# Tuning an antibody against a bacterial GntR-type helix-turn-helix domain

The starting design is an antibody Fv, modelled against a bacterial HTH gntR-type domain-containing protein.

Target: MSYPPLRQQRLADVITERLEAMMLEGSLKPGQRLPPERELAERFGVSRPSLREAIQKLAARGLLTSRQGAAPL

Starting design: VH: QVQLVQSGAEVKKPGASVKVSCRASGYTFLARPISWVRQAPGQGLEWMGWIGPYKGRTDYSQKLQGRVTMTTDTSTNTVYMELRTLQSDDTAVYYCARFPAGMPLGDDPYSMDVWGQGTTVTVSS VL: DVVMTQSPLSLPVTLGQPASISCRSSQSPGDEFIKSFENWFQQGPGQSPRRLIYKASNRASGVPDRFSGSGSGTDFTLKISRVEAEDVGVYYCMQENLLSATFGGGTKVEIK

A model of the two together, with the target as the first chain:
Amino acid sequence: MSYPPLRQQRLADVITERLEAMMLEGSLKPGQRLPPERELAERFGVSRPSLREAIQKLAARGLLTSRQGAAPL
Amino acid sequence: QVQLVQSGAEVKKPGASVKVSCRASGYTFLARPISWVRQAPGQGLEWMGWIGPYKGRTDYSQKLQGRVTMTTDTSTNTVYMELRTLQSDDTAVYYCARFPAGMPLGDDPYSMDVWGQGTTVTVSS
Amino acid sequence: DVVMTQSPLSLPVTLGQPASISCRSSQSPGDEFIKSFENWFQQGPGQSPRRLIYKASNRASGVPDRFSGSGSGTDFTLKISRVEAEDVGVYYCMQENLLSATFGGGTKVEIK
């Protein structure tokens, strides 16, 4: 059996939802860049790889631009 | 104004289920998770879990995993908490509480900043 | 997993005098993947809890400046510089991260 700890799997999903919440409430406006990865990870209290995984999921769904910025639309 | 308004008191028998509602108003419902916290008579606060209303994601406390289900109805801005297989030690006041919004770079996204009024659930034979 | 231990469990105080409540976490704040933050809540008799302090030392909106929080690591303190009648109730520390939260057992503050 090879699995990441359940906590790690849930962490990436929770980070994704929190980033989406920033967009929904207007805390992160269209075209606005995300804070630097290091700073954002510190504010969430999470590792940079976990944050990066969440950002990649949002980018794959078209919610962030290829430049790692805020949602395009 | 921001409000969380909960459903009324419930009396249940052991083995039954209870479903408590929490209706949100005054803010962007989809943007903020809701936690559920309970308090047995004369006891402290116990975190039960949270739900993100946008996608319905949940995390439950290990103690309650398997007995609790949280859901949302986005058409009414309402969160539900269902606790199954009730026992007498599930007698408590059940609170819903809102997480702060995500970060515009200054504020902590954690901490339950707004609380519902509580729902008393009594489990007795 | 995490246990938050508060002391004292009961704190009778004279009006106008200071009060101090301690909270200790059984675990250091976090690991290489996630770290936790410490908060304080107040619950008056028959009332819902309200947030006092978040992130160890930040007062929530509307909280009087007689309340202050401090600490880091596993040890945290809530202080009331001059206790007023409306301060009676139970005070809870809470440690949380993105995945979970844990409350302390509570400290009952009452006027003697």
């Amino acid at each position: 059996m090879s699995y990441p700890p359940l906590r790690q799997q849930r962490l990436a999903d929770v980070i994704t939802e929190r980033l989406e919440a920033m967009m929904l409430e207007g805390s992160l406006k269209p075209g606005q860049r995300l804070p630097p990865e290091r700073e954002l990870a510190e504010r969430f209290g999470v590792s940079r790889p976990s944050l990066r995984e969440a950002i990649q999921k949002l980018a794959a769904r078209g919610l962030l631009t290829s430049r790692q910025g805020a949602a395009p639309l | 104004q921001v409000q969380l308004v909960q459903s009324g008191a419930e009396v249940k028998k052991p083995g039954a289920s209870v479903k408590v509602s929490c209706r949100a108003s005054g803010y962007t419902f989809l943007a903020r998770p809701i936690s559920w916290v309970r308090q047995a008579p004369g006891q402290g606060l116990e975190w039960m879990g949270w739900i993100g209303p946008y996608k319905g994601r949940t995390d439950y406390s290990q103690k309650l995993q398997g007995r609790v289900t949280m859901t949302t109805d986005t058409s009414t801005n309402t969160v539900y908490m269902e606790l199954r297989t009730l026992q007498s030690d599930d007698t408590a006041v059940y609170y819903c509480a809102r997480f702060p919004a995500g970060m515009p770079l200054g504020d902590d996204p954690y901490s339950m900043d707004v609380w519902g009024q509580g729902t008393t659930v009594t489990v007795s034979s | 997993d995490v246990v938050m231990t508060q002391s004292p469990l009961s704190l009778p105080v004279t009006l106008g005098q200071p009060a101090s409540i301690s909270c200790r976490s059984s675990q250091s704040p976090g690991d290489e993947f996630i770290k936790s933050f410490e908060n304080w809540f107040q619950q008056g008799p028959g009332q819902s809890p309200r947030r006092l302090i978040y992130k160890a030392s930040n007062r929530a909106s509307g909280v009087p400046d007689r309340f202050s929080g401090s600490g880091s690591g596993t040890d945290f303190t809530l202080k009331i510089s001059r206790v007023e009648a409306e301060d009676v109730g139970v005070y809870y520390c809470m440690q949380e991260n993105l995945l979970s939260a844990t409350f302390g057992g509570g400290t009952k503050v009452e006027i003697k």

Residues are numbered sequentially along each chain, not by an antibody scheme. All structures and binding outcomes here come from computer prediction rather than measurement.

The antibody lies along the target's helix from Arg10 to Glu25. Heavy-chain CDR-H1 meets the Glu25 end, while CDR-H2 forms salt bridges with the target's Arg10, Asp13 and Glu20. CDR-H3 reaches across to the target's Arg43 and Phe44. Light-chain CDR-L3 covers the target's Leu11 and Val14, and CDR-L1 pairs with its Arg7 and follows the backbone from Gly45 to Ser47. Each trial mutates the best design so far and is compared with it.

## Trial 1: heavy-chain Pro33→Tyr

With Pro33→Tyr, the model finds the antibody about as likely to bind as before. The proline in CDR-H1 rests against the target's Arg18. Tyrosine keeps that contact and reaches the target's Glu17, adding packing and a hydrogen bond, while light-chain Leu99 loses the target's Val14. The extra reach brings no net benefit, and proline stays.

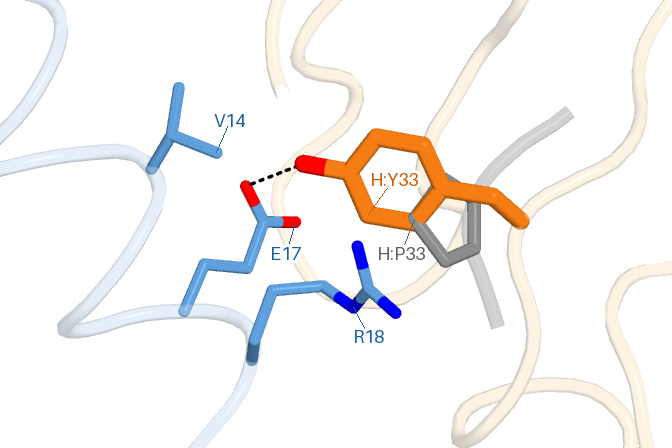
Heavy-chain Pro33→Tyr beside the target's Val14, Glu17 and Arg18, with the old side chain gray, the new one orange and target residues blue. Throughout, dashed lines are the polar contacts of just the one model drawn; the discussion ignores those that don't recur across predictions.

## Trial 2: light-chain Phe33→Asp

Phe33→Asp makes binding more likely, by the model. In CDR-L1, phenylalanine packs against the target's Gln8 and makes a backbone hydrogen bond with its Ser47. Aspartate keeps the bond and trades the packing for a salt bridge with the target's Arg7. A small acid plausibly suits this positively charged spot better than an aromatic ring. Asp33 is carried forward.

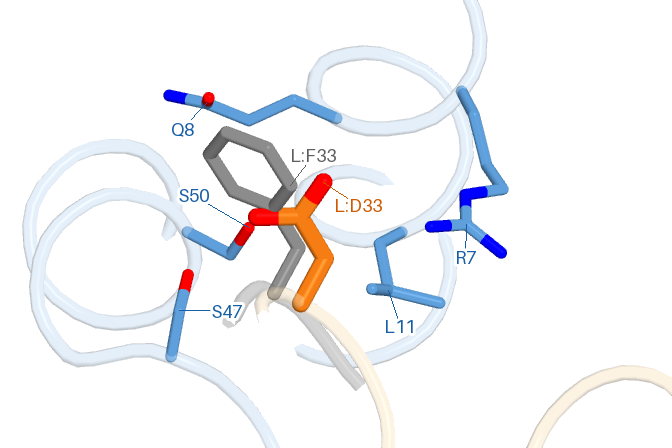
Light-chain Phe33→Asp with the target's Arg7, Gln8, Leu11, Ser47 and Ser50.

## Trial 3: light-chain Asp31→Gln/Asp33→Thr

After Asp31→Gln/Asp33→Thr, the design is predicted to be far less likely to bind. Both aspartates pair with the target's Arg7. Gln31 finds no lasting contact, and Thr33 only grazes the target's loop, losing the backbone bond to Ser47. Removing both charges probably loosens CDR-L1, though the blame cannot be divided between the mutations. Both aspartates stay.

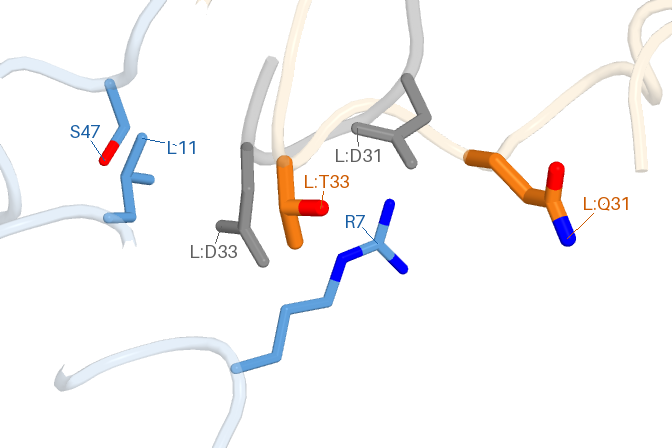
Light-chain Asp31→Gln/Asp33→Thr near the target's Arg7, Leu11 and Ser47.

## Trial 4: light-chain Leu98→Gln

Leu98→Gln lowers the predicted chance of binding. This CDR-L3 leucine sits against the target's Val14 and Phe44. Glutamine packs on the target's Leu11 and Val14 and hydrogen-bonds to its Arg18 and Phe44 backbone, but light-chain Asp33 loses its salt bridge. The new bonds may not repay the cost of placing a polar amide in a greasy patch. Leucine is retained.

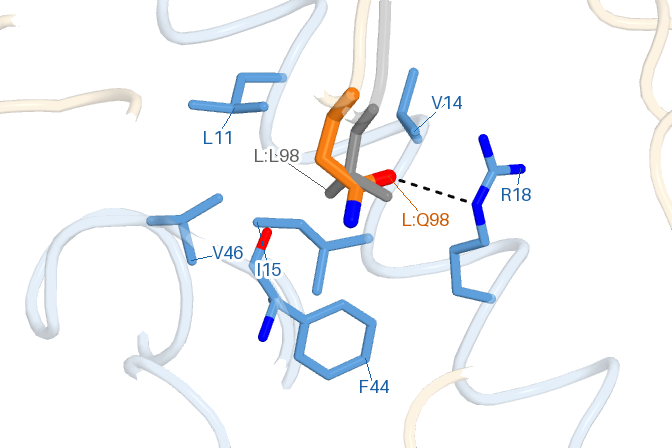
Light-chain Leu98→Gln among the target's Leu11, Val14, Ile15, Arg18, Phe44 and Val46.

## Trial 5: heavy-chain Tyr110→Thr

The model rates Tyr110→Thr less likely to bind. In the best design so far, this CDR-H3 tyrosine hydrogen-bonds to the target's Glu25. Threonine also has a hydroxyl, but it makes no consistent contact, presumably because it is too short. Tyrosine remains.

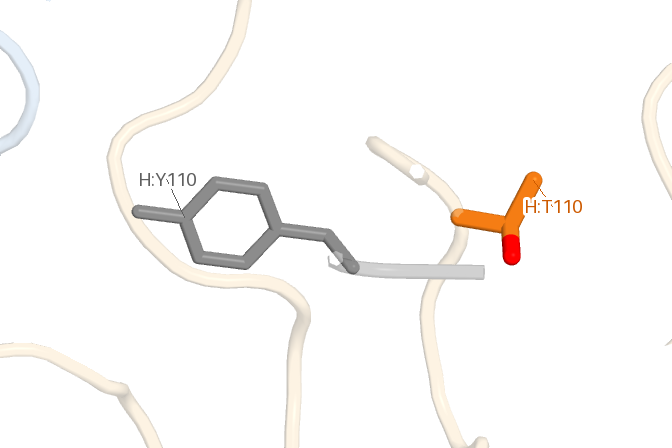
Heavy-chain Tyr110→Thr, with the old binder laid onto the new pose and no target residue close enough to draw.

## Trial 6: light-chain Glu32→Phe/Asp33→Glu

Binding becomes less likely in the model with Glu32→Phe/Asp33→Glu. Glu32 only brushes the target's Ser47, and phenylalanine finds no partner. Glu33 preserves the backbone bond to that serine but loses the salt bridge with the target's Arg7, despite keeping the charge. The longer acid may fit poorly, or losing the neighbouring charge may matter. Neither mutation is kept.

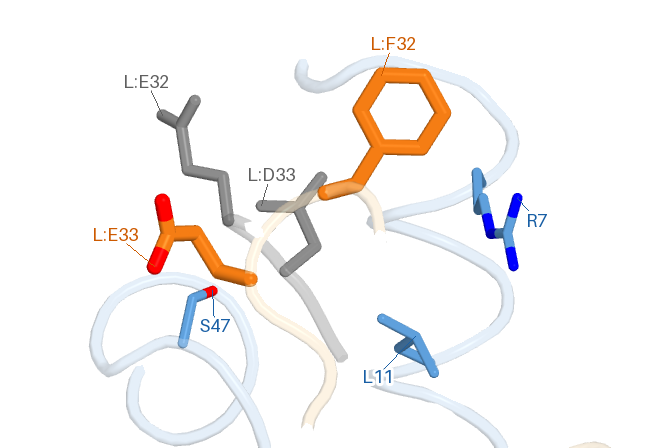
Light-chain Glu32→Phe/Asp33→Glu near the target's Arg7, Leu11 and Ser47.

## Trial 7: heavy-chain Tyr110→Trp / light-chain Leu99→Thr

Together, Tyr110→Trp and Leu99→Thr give a design the model considers less likely to bind. Heavy-chain Trp110 gives up the bond to the target's Glu25, instead packing on its Phe44 and bonding to its Arg43 backbone. Light-chain Leu99 packs on the target's Leu11, which the smaller threonine hardly reaches. Either loss could be responsible, and both mutations are dropped.

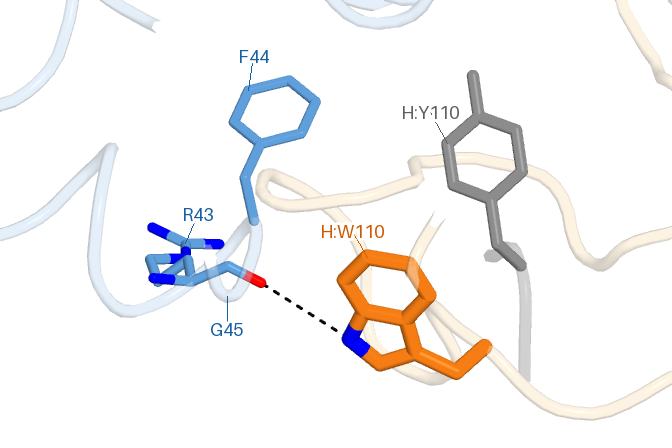
Heavy-chain Tyr110→Trp beside the target's Arg43, Phe44 and Gly45.

## Trial 8: heavy-chain Lys55→Asn / light-chain Ile34→Trp

Combining Lys55→Asn with Ile34→Trp leaves the antibody far less likely to bind, by the model. Beforehand, heavy-chain Lys55 lies against the target's Glu17, close to the like-charged Arg61, and light-chain Ile34 packs on the target's Leu11. The mutant has no reliable predicted placement, so contacts cannot explain the drop. The pair is discarded.

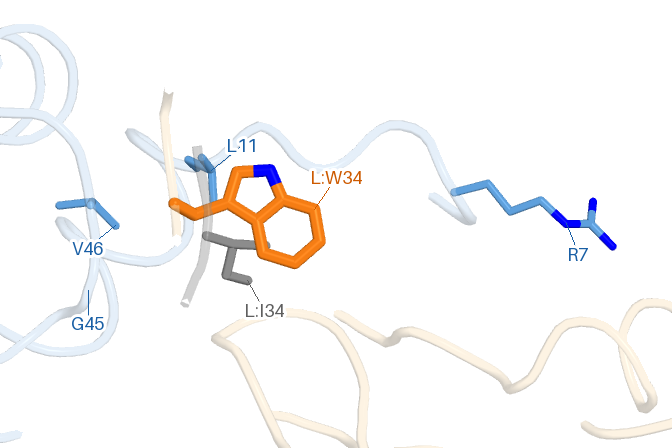
Light-chain Ile34→Trp with the target's Arg7, Leu11, Gly45 and Val46.

## Trial 9: heavy-chain Tyr54→Lys/Lys55→Ser

Tyr54→Lys/Lys55→Ser leaves the predicted chance of binding essentially unchanged. In CDR-H2, Tyr54 packs on the target's Glu20 and Leu24, which lysine only skims. Ser55 hydrogen-bonds to the target's Glu17 and removes a positive charge from beside its Arg61. Lost packing and improved polar contacts may cancel out. The earlier residues stay.

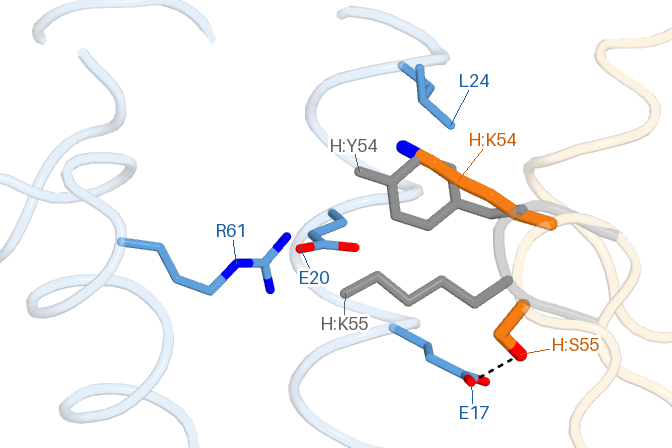
Heavy-chain Tyr54→Lys/Lys55→Ser with the target's Glu17, Glu20, Leu24 and Arg61.

## Trial 10: heavy-chain Asp113→His

The model sees little difference with Asp113→His. Neither side chain at this CDR-H3 position keeps contact with the target, which may explain the tolerance. Heavy-chain Tyr54 and Leu105 pick up contacts with the target's Glu20 and Leu28, respectively, to no clear advantage. Aspartate is kept.

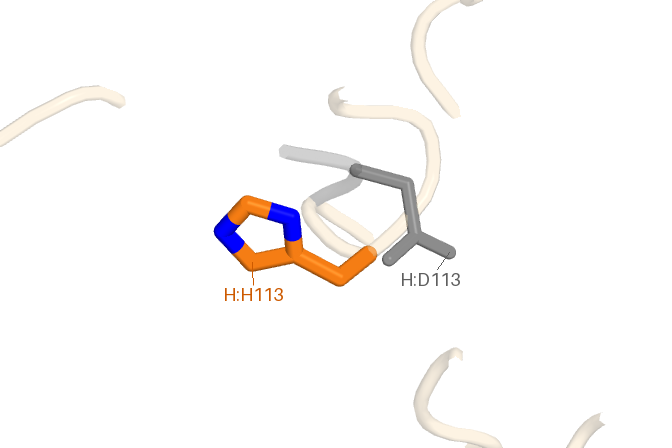
Heavy-chain Asp113→His, with the old binder laid onto the new pose and no target residue near enough to show.

## Trial 11: heavy-chain Thr28→Ser

Thr28→Ser raises the predicted likelihood of binding. Neither residue does more than graze the target, but the rest of CDR-H1 changes its hold. The backbones of heavy-chain Phe29 and Leu30 now hydrogen-bond to the target's Glu25, and Leu30 packs against it. These contacts replace heavy-chain Ala31's packing and Arg32's salt bridge with that glutamate.

Removing a methyl group may let the loop settle with its backbone amides facing the carboxylate. Ser28 joins the best design so far.

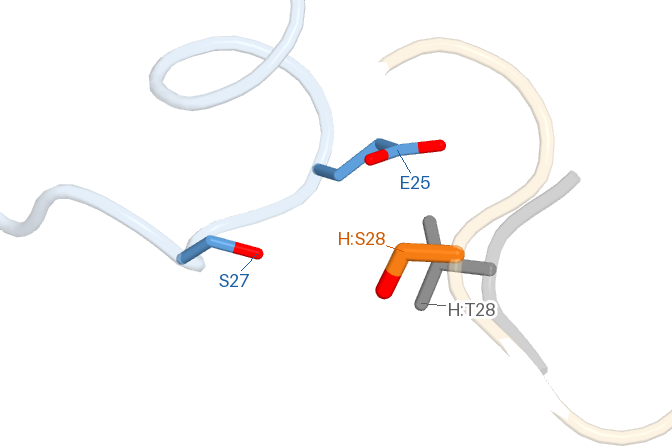
Heavy-chain Thr28→Ser near the target's Glu25 and Ser27, with the old binder laid onto the new pose.

## Trial 12: light-chain Ile34→Trp

On its own, Ile34→Trp is less likely to bind, by the model. Tryptophan keeps isoleucine's contact with the target's Leu11 and adds its Arg7, while heavy-chain Pro104 loses the target's Phe44. The bulky ring may disturb the fit nearby. It could therefore have contributed to the drop in trial 8, though it need not explain all of it. Isoleucine stays.

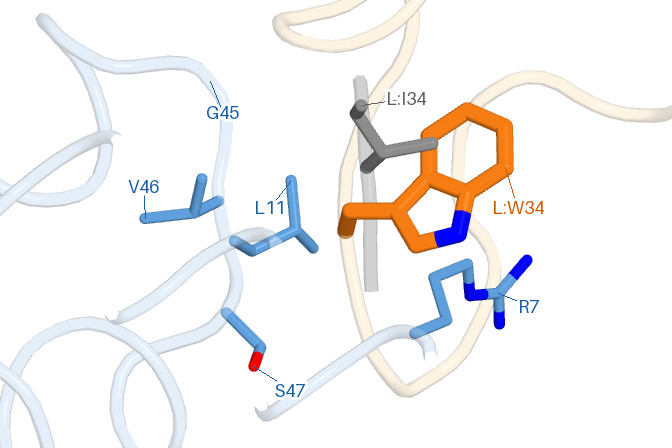
Light-chain Ile34→Trp among the target's Arg7, Leu11, Gly45, Val46 and Ser47.

## Trial 13: heavy-chain Pro100→Tyr/Gly102→Leu

With Pro100→Tyr/Gly102→Leu, the model judges binding more likely. Both original CDR-H3 residues make only glancing contact. Tyr100 packs on the target's Phe44 and hydrogen-bonds to its backbone, while its own backbone bonds to the target's Arg18. Leu102 nestles against the target's Ile15, Arg18 and Phe44. Further along, heavy-chain Gly106 gains a backbone bond to the target's Arg43.

The larger side chains appear to fill a partly hydrophobic groove between two target helices. Their separate contributions are unknown, and both are carried forward.

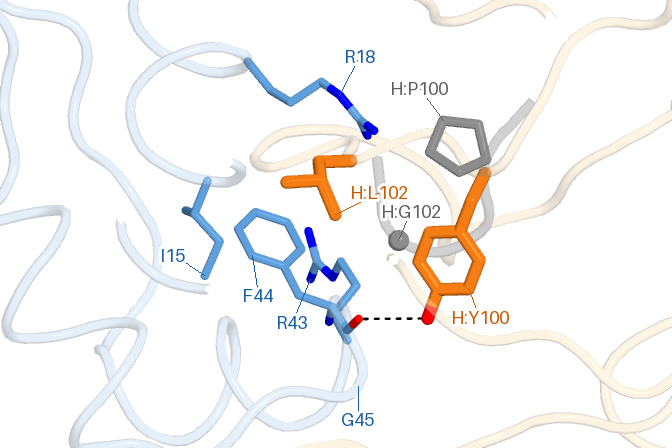
Heavy-chain Pro100→Tyr/Gly102→Leu with the target's Ile15, Arg18, Arg43, Phe44 and Gly45.

## Trial 14: heavy-chain Ala101→Pro / light-chain Ile34→Asp

Predicted binding is less likely with Ala101→Pro and Ile34→Asp. Light-chain Asp34 still touches the target's Leu11, and adds Val46 and a salt bridge with Arg7. Heavy-chain Pro101 makes a backbone bond to the target's Arg18, where alanine had no regular contact. However, heavy-chain Tyr100 loses both hydrogen bonds and Leu102 loses the target's Ile15, which may outweigh the gains. Neither mutation is adopted.

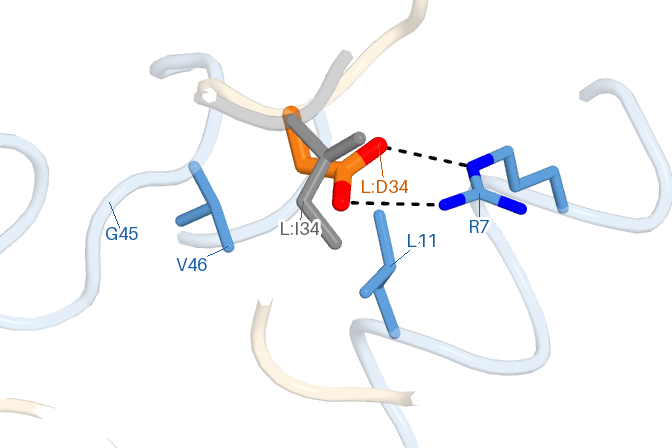
Light-chain Ile34→Asp beside the target's Arg7, Leu11, Gly45 and Val46.

## Trial 15: heavy-chain Ala101→Pro

Ala101→Pro alone reduces the modelled chance of binding. Proline just brushes the target's Arg18, and heavy-chain Ala31 loses the target's Ala21 and Met22, although other contacts appear elsewhere. The contacts give no clear explanation, but a rigid ring between heavy-chain Tyr100 and Leu102 may constrain the loop. Proline could thus account for trial 14, leaving light-chain Asp34's effect unresolved. Alanine remains.

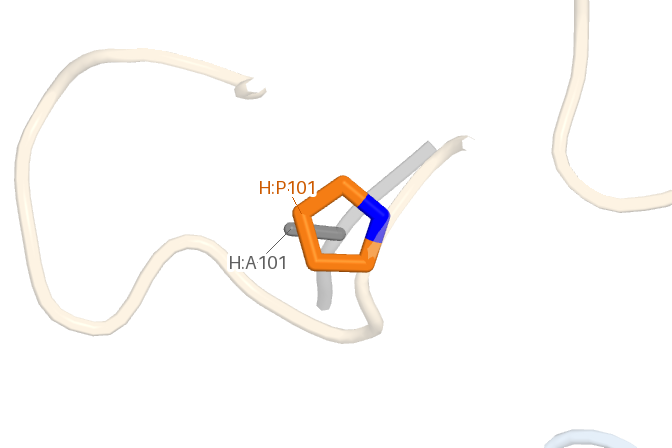
Heavy-chain Ala101→Pro, with no target residue close enough to draw.

## Trial 16: heavy-chain Ser28→Thr/Ala101→Pro

By the model, Ser28→Thr/Ala101→Pro is far less likely to bind. Pro101 again only skims the target's Arg18. With threonine restored, heavy-chain Phe29 and Leu30 lose their backbone bonds to the target's Glu25, undoing the gain of trial 11. The drop exceeds that for proline alone, supporting the idea that serine helps position CDR-H1. Both mutations are set aside.

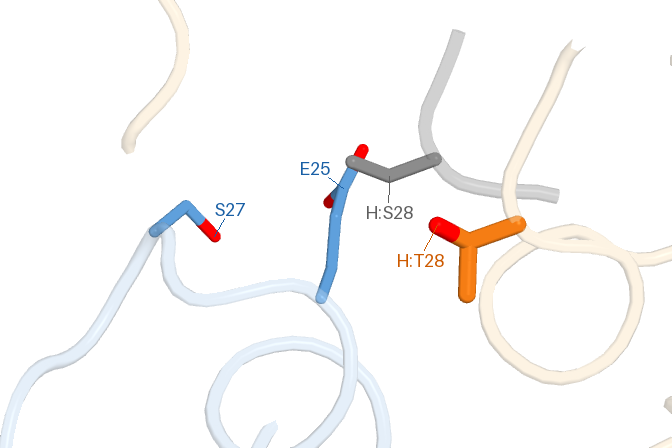
Heavy-chain Ser28→Thr near the target's Glu25 and Ser27.

## The final design

The best design overall comes from trial 13 and carries light-chain Phe33→Asp and heavy-chain Thr28→Ser/Pro100→Tyr/Gly102→Leu. The model rates it far more likely to bind than the start, with moderate confidence in the interface.

Final design: VH: QVQLVQSGAEVKKPGASVKVSCRASGYSFLARPISWVRQAPGQGLEWMGWIGPYKGRTDYSQKLQGRVTMTTDTSTNTVYMELRTLQSDDTAVYYCARFYALMPLGDDPYSMDVWGQGTTVTVSS VL: DVVMTQSPLSLPVTLGQPASISCRSSQSPGDEDIKSFENWFQQGPGQSPRRLIYKASNRASGVPDRFSGSGSGTDFTLKISRVEAEDVGVYYCMQENLLSATFGGGTKVEIK

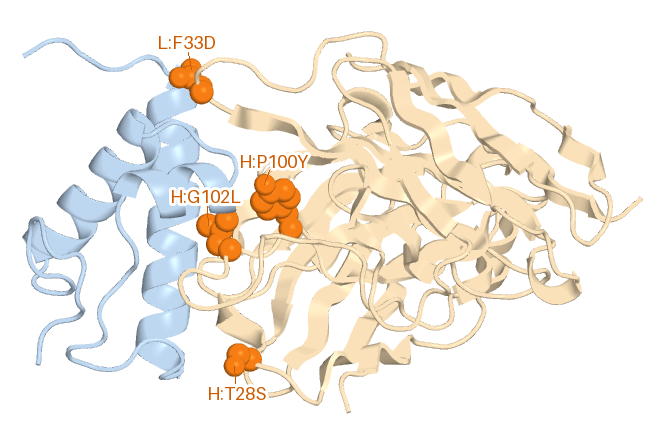
The whole final complex, with the target pale blue, the binder pale orange and side chains that differ from the start as orange spheres.

## What this target wants from a binder

The predictions favor filling the groove around the target's Ile15, Arg18 and Phe44 with aromatic and aliphatic side chains, here heavy-chain Tyr100 and Leu102 together. At the target's Glu25, they favor backbone hydrogen bonds from CDR-H1, which come with serine at heavy-chain position 28.

Near the target's Arg7, short acids at light-chain positions 31 and 33 fare best. In the final model only Asp31 keeps the salt bridge, while Asp33 holds the backbone of the target's Ser47. The target's Leu11 and Val14 appear to suit aliphatic partners, namely light-chain Ile34, Leu98 and Leu99. Heavy-chain Arg57 and Asp59 complement the target's Glu17 and Arg10, though neither was varied.

The predictions argue against neutralizing both light-chain aspartates, and against tryptophan at light-chain 34, glutamine at light-chain 98, proline at heavy-chain 101 and threonine at heavy-chain 110. A mutation that adds contacts of its own can still cost contacts elsewhere, so each is best judged across the whole interface.